# Mutating a nanobody against a Comamonas DNA-binding protein

The target, a Comamonas DNA-binding protein or one domain of it: MIEEKVEVKISKQDYESFMKSWLTVYQLSQKFPAFSENSIRALIYASKPRLRAKSKNGEEYVPGNGLAHAIRKVGRRVLIDECAFAEWINSQSAS

The starting binder, a nanobody: EVQLVESGGGVVQPGGSLRLSCVASRILDGDSIMAWYRQTPGNQRDWLATIIDENTPLYADSVKGRFTVSRDNAKNTVYLQMNSLRPEDTALYYCRDEVHDYWGQGTLVTVSS

Co-folded model of the target and the binder:
Amino acid sequence: MIEEKVEVKISKQDYESFMKSWLTVYQLSQKFPAFSENSIRALIYASKPRLRAKSKNGEEYVPGNGLAHAIRKVGRRVLIDECAFAEWINSQSAS
Amino acid sequence: EVQLVESGGGVVQPGGSLRLSCVASRILDGDSIMAWYRQTPGNQRDWLATIIDENTPLYADSVKGRFTVSRDNAKNTVYLQMNSLRPEDTALYYCRDEVHDYWGQGTLVTVSS
């Protein structure tokens, strides 16, 4: 497992495993052609609870879509766990 | 199509320094993750360093503290600064776009007295 801290030494095998498992938005869109880069970015945005416009009892929040655990920031780059994304897709069809 | 062209290789004495450059044929945007590898005859390419963004380098154990990877997106260029070179650093050095899986042609570094 790749450690969060920058400058940690990484073996070649750990590096290859990391780069295979954690994909950029572009790479994910290539592996899952049904999802464009824009749709993936929208899913990432929707992964966190968000403030709903006011109306009834003050503040209401829209819950996240369940993808948050698959998302990781390394530096400024957002990476997505391929396996977790696939599992998330399958969980959406169960509804 | 993306072409990656490495340069800066040459012959240097042990303890010396070299700076390698990798120029991309198109703009290296924030989606590109660039890496350096090296290869000796009869062996697979060995990963050396990756620059995830301008501030996030990763290094293999064998080169940490001696090599520095950086990128200049305005020039579509990635650099590998190699210090304290040793004879075992003699190899063909490649850059790679990890996102799009493109390789350069390589630049030869020879460390010998």

The site spans target strands (Val6 to Ile10, Val74, Arg77), helices (Lys12, Tyr15, Met19, Tyr26, Gln27, Arg41) and neighboring loops. Numbering is sequential along each chain, with no antibody scheme. All structures and binding effects here are computed, not measured.

## Y59R/E98D

If Y59R/E98D went into the binder, would the complex be more or less stable?

Prediction: Less stable.

Originally, the backbone of CDR2's Tyr59 pairs with target Ile10, while CDR3's Glu98 hydrogen-bonds to target Tyr15 and Gln27. The variant has no reliable pose. The shorter aspartate may not reach Tyr15, but neither mutation is isolated.

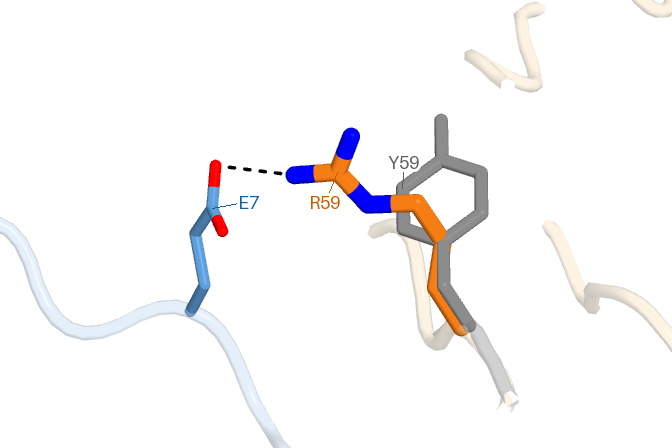
Y59R near target Glu7, with the old side chain gray, the new one orange and target residues blue. In every panel, a dashed line is a polar contact in that particular model; a bond that most other predictions lack is treated as absent in the text.

## H100V

In what direction, if any, would H100V move binding?

Prediction: Downward.

CDR3's His100 rests against target Tyr26, and with valine the binder cannot be placed confidently. A flat ring probably suits that aromatic neighbor better.

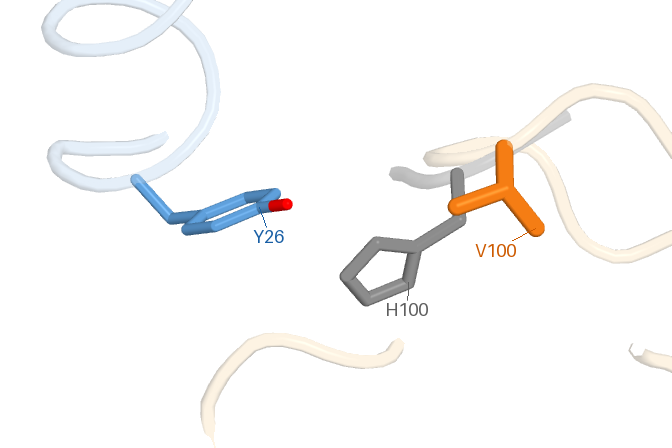
H100V beside target Tyr26.

## D31E/Y59R

Does D31E/Y59R show enhanced affinity over the running best?

Prediction: No, comparable.

In CDR1, Glu31 keeps aspartate's salt bridge to target Arg41 and escapes the like-charged Glu37, but loses its bonds to Arg77. Binder Arg59 gains a salt bridge to target Glu7, and its backbone pairing shifts from Ile10 to Val8. Gains and losses may cancel, and the starting design stays.

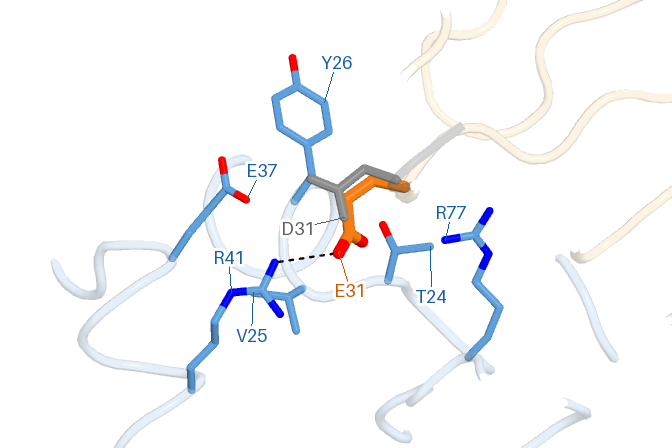
D31E with target Glu37, Arg41 and Arg77.

## G30W/I33Q

Would G30W/I33Q leave the binder binding any differently?

Prediction: Yes, far more weakly.

In CDR1, Gly30's backbone bonds to target Arg77, and Ile33 lies against target Met19 and Arg77. No dependable pose remains. Tryptophan could crowd the loop, or polar glutamine could spoil the nonpolar packing.

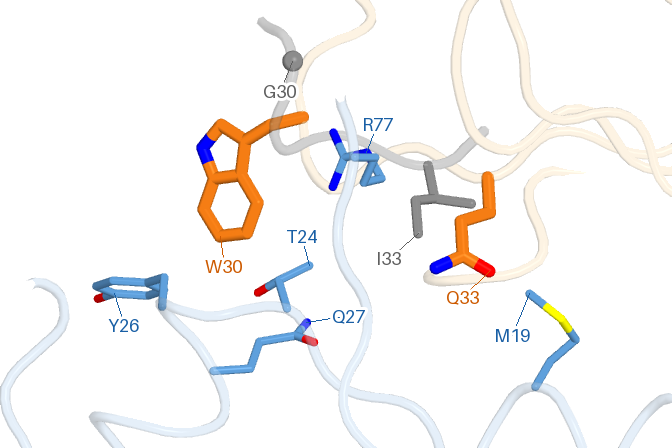
G30W/I33Q around target Met19 and Arg77.

## P57F/V99T

Can you tell me whether binding gets worse or better with P57F/V99T?

Prediction: Better, most likely.

CDR2's Pro57 only grazes the target. Phe57 packs against target Lys5 and Glu7 and pairs its backbone with Val6 and Val8, plausibly helped by the amide hydrogen that proline lacks. Binder Asn55 also gains hydrogen bonds to target Glu3 and Val6.

In CDR3, Thr99 keeps valine's contact with target Tyr26, adds Thr24, and swaps packing on Gln27 for a backbone hydrogen bond. The pair shares the credit and becomes the running best.

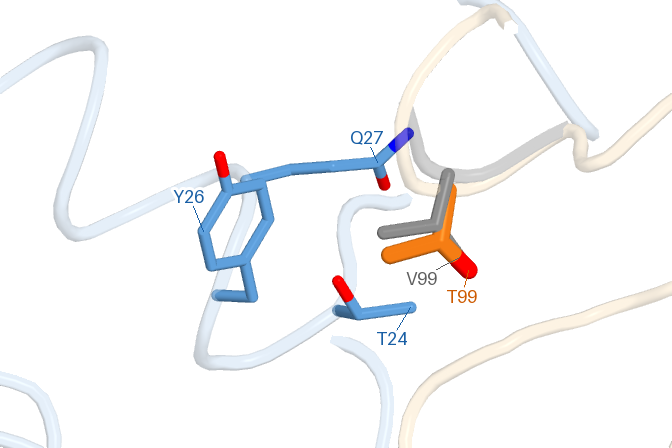
V99T among target Thr24, Tyr26 and Gln27.

## T56V

Does T56V outperform the running best at binding?

Prediction: Yes, it outperforms.

CDR2's Thr56 hardly reaches the target, whereas Val56 packs against target Val74. Replacing a hydroxyl with a methyl probably suits this nonpolar neighbor. Binder Asp53 gains contact with target Gly75, though binder Thr99 loses its bond to Gln27. T56V is carried forward.

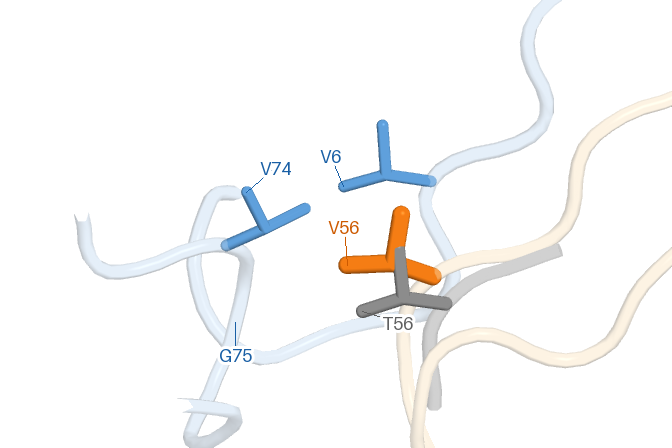
T56V near target Val6, Val74 and Gly75.

## I33V

With I33V, would the complex be more or less stable?

Prediction: Less stable.

Binder Ile33 now touches target Met19, Thr24 and Arg77, but valine retains only Arg77. One carbon shorter, it seems to underfill the space. Binder Ser32 also loses its backbone bond to Arg77.

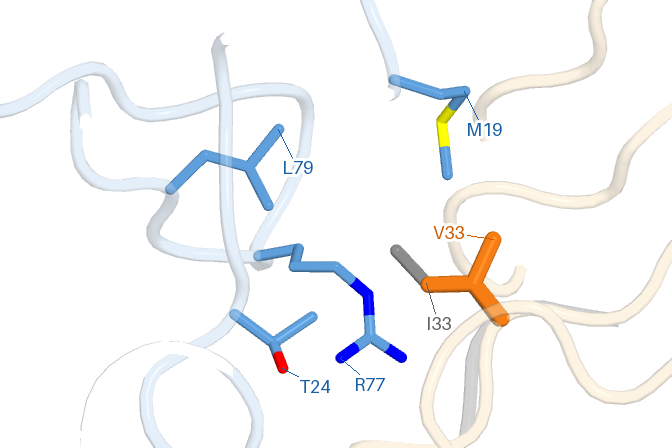
I33V with target Met19, Thr24, Arg77 and Leu79.

## I52L/E54R

Which way, if any, would I52L/E54R move binding?

Prediction: Upward.

In CDR2, Leu52 keeps isoleucine's contact with target Val74 and backbone bond to Arg77, while trading packing on Arg77 for hydrophobic Phe18. The charge reversal at binder position 54 exchanges a salt bridge to target Arg76 for one to Glu3, despite leaving two arginines close together. Either mutation could supply the gain, and both join the running best.

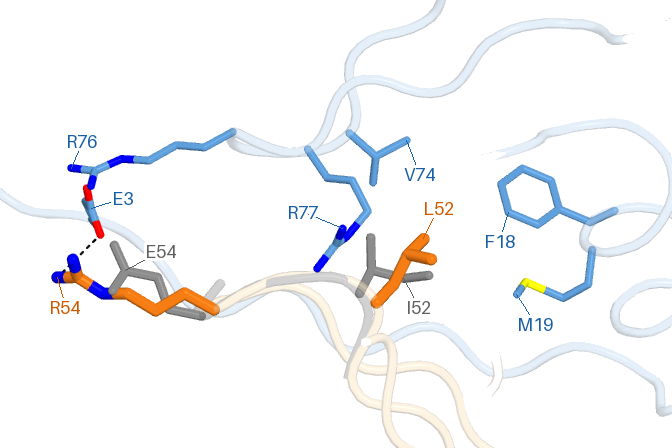
I52L/E54R with target Glu3, Phe18, Val74 and Arg76.

## T50Q/L58F

Does T50Q/L58F show enhanced affinity over the running best?

Prediction: No, greatly diminished.

Both CDR2 residues meet target Tyr15: Thr50 hydrogen-bonds to it, and Leu58 packs against it and Val8. The variant's placement is uncertain. Two larger side chains may overcrowd the tyrosine.

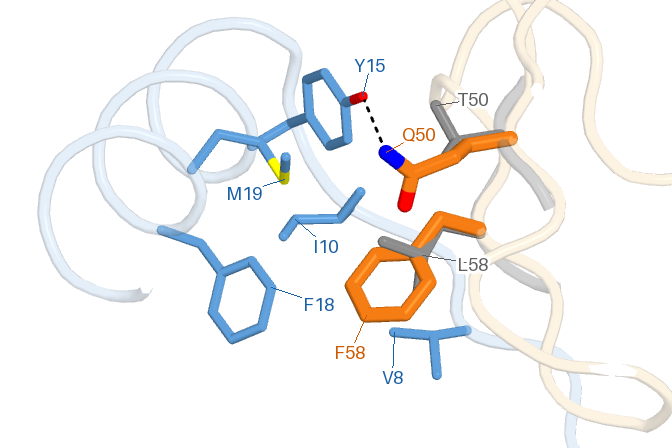
T50Q/L58F around target Val8 and Tyr15.

## T99L

Would T99L leave binding any different?

Prediction: Yes, far weaker.

Binder Thr99 sits against target Thr24 and Tyr26, while leucine touches Gln27 instead. Binder Asp31 also loses its salt bridge to target Arg41. The spot may prefer the compact, beta-branched shape shared by threonine and valine.

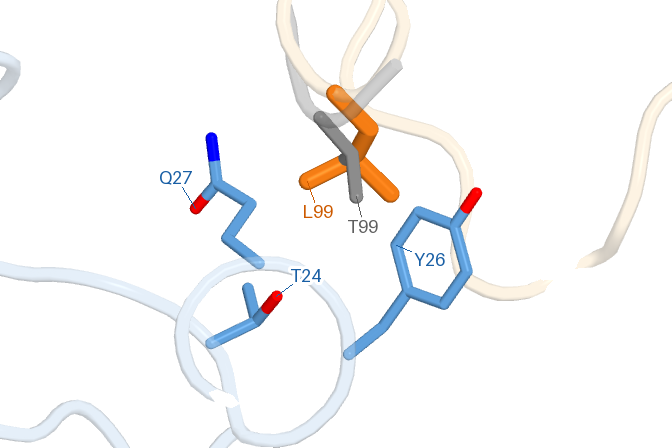
T99L among target Thr24, Tyr26 and Gln27.

## L52Y/R54K

Does binding get worse or better with L52Y/R54K?

Prediction: Much worse, most likely.

Binder Leu52's fit against target Phe18 and Val74, and binder Arg54's bridge to Glu3, give way to an unreliable pose. Lysine preserves the charge, so tyrosine's bulk is the likelier cause, though it is not tested alone.

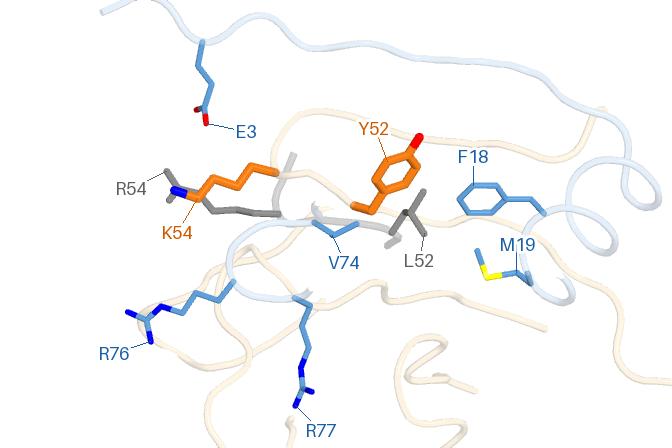
L52Y/R54K with target Glu3, Phe18, Val74 and Arg76.

## I33Y/R54F

Does I33Y/R54F outperform the running best?

Prediction: No, it underperforms badly.

Binder Tyr33 keeps isoleucine's partners and adds target Leu79, but uncharged Phe54 gives up the salt bridge to target Glu3 and only brushes that region. The lost bridge or a strained fit of the tyrosine may outweigh the extra packing.

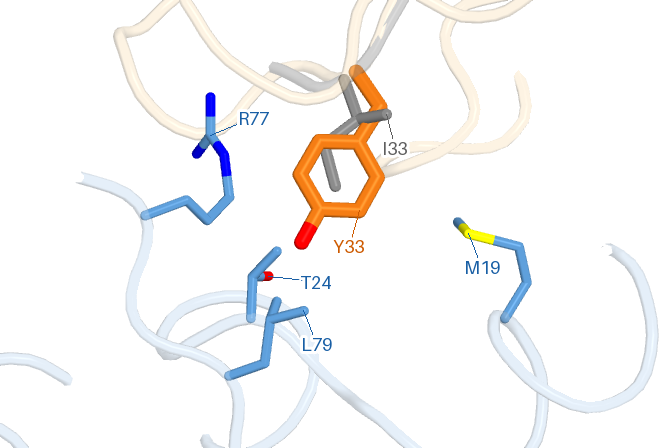
I33Y with target Met19, Thr24, Arg77 and Leu79.

## D53E

Would D53E make the complex more or less stable?

Prediction: Less stable.

CDR2's Asp53 hydrogen-bonds to the backbone of target Arg76. Glutamate still packs against target Gly75 and Arg77 but loses that bond, probably because its extra carbon misplaces the carboxylate.

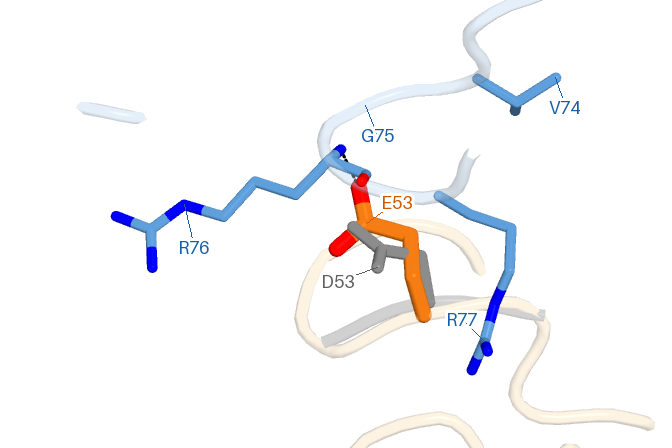
D53E beside target Gly75, Arg76 and Arg77.

## V56P

In what direction, if any, would V56P move binding?

Prediction: Sharply downward.

Binder Pro56 keeps valine's contact with target Val74 and adds Val6, and binder Asp53 gains a salt bridge to Arg76. However, binder Arg54 loses its bridge to target Glu3, and Asn55 its backbone pairing with Val6. Proline's rigid ring probably distorts this stretch of CDR2.

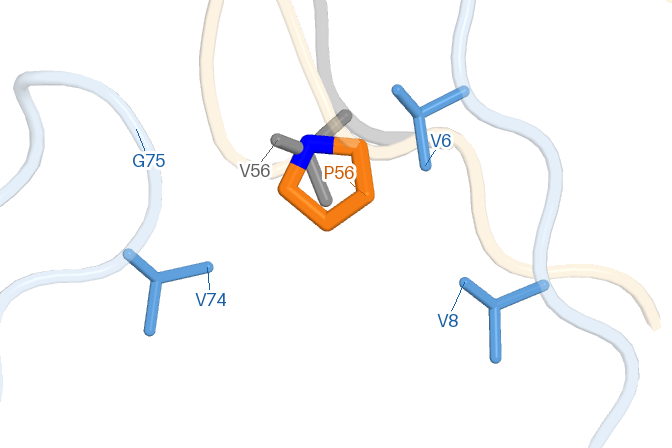
V56P near target Val6, Val8 and Val74.

## T50K

Does T50K show enhanced affinity over the running best?

Prediction: No, greatly diminished.

Binder Thr50 packs against and hydrogen-bonds to target Tyr15, and lysine leaves no trustworthy pose. Together with the earlier glutamine variant, this suggests little room for a long side chain.

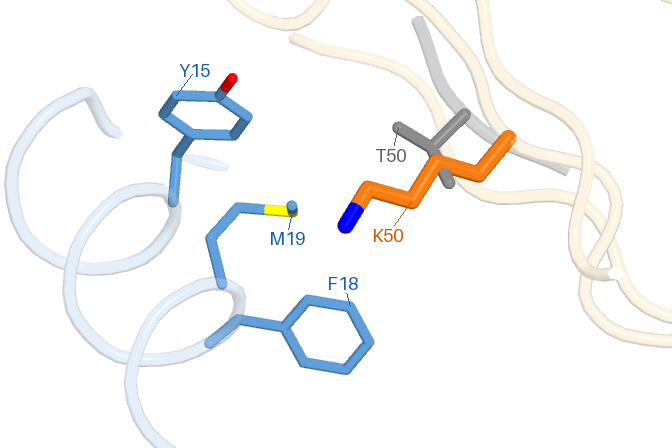
T50K facing target Tyr15, Phe18 and Met19.

## A35I/N55L

Would A35I/N55L leave the binder binding any differently?

Prediction: Yes, far more weakly.

CDR1's Ala35 just brushes target Tyr15, while CDR2's Asn55 bonds to target Glu3 and the Val6 backbone. The variant's pose is unresolved. Isoleucine may crowd Tyr15, and leucine's side chain cannot hydrogen-bond to Glu3, so either could be responsible.

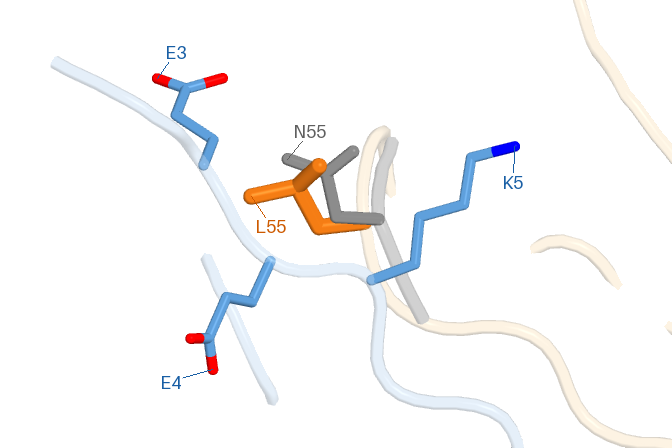
N55L near target Glu3, Glu4 and Lys5.

## The overall best

The best design carries I52L/E54R/T56V/P57F/V99T and is predicted to bind far better than the start, with a confidently modelled interface.

Its sequence: EVQLVESGGGVVQPGGSLRLSCVASRILDGDSIMAWYRQTPGNQRDWLATILDRNVFLYADSVKGRFTVSRDNAKNTVYLQMNSLRPEDTALYYCRDETHDYWGQGTLVTVSS

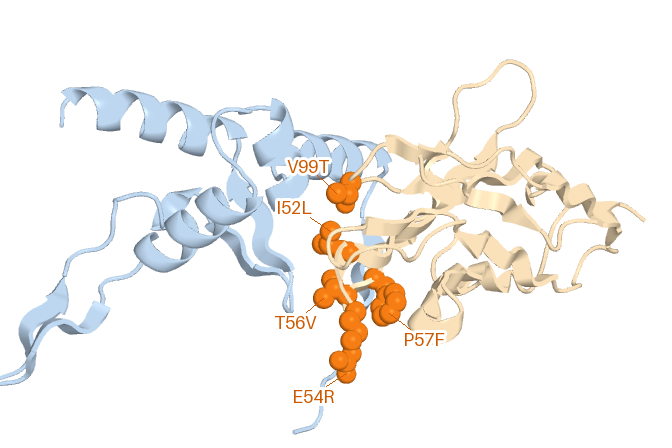
The final complex, with the target pale blue, the binder pale orange and the mutated side chains as orange spheres.

## What this target wants

The predictions favor a CDR2 whose backbone, at Asn55, Phe57 and Tyr59, pairs with the target strand from Val6 to Ile10. They also favor moderate-sized hydrophobic side chains: binder Leu52 and Val56 against target Val74, and binder Ile33 against target Met19.

Around target Tyr15, the preferred design keeps small Thr50 and Glu98 for hydrogen bonding, with Trp47 and Leu58 for packing. Target Tyr26 appears to want a compact residue at binder position 99 and a ring at 100. Short Asp53 suits the target's Arg76 backbone, and binder Asp31, Asp46 and Arg54 meet opposite charges at target Arg41, Lys12 and Glu3.

The predictions argue against proline at binder position 56, long side chains at 50, leucine at 99, valine at 33 or 100, and glutamate at 53. Extra packing alone is no assurance of better modelled binding.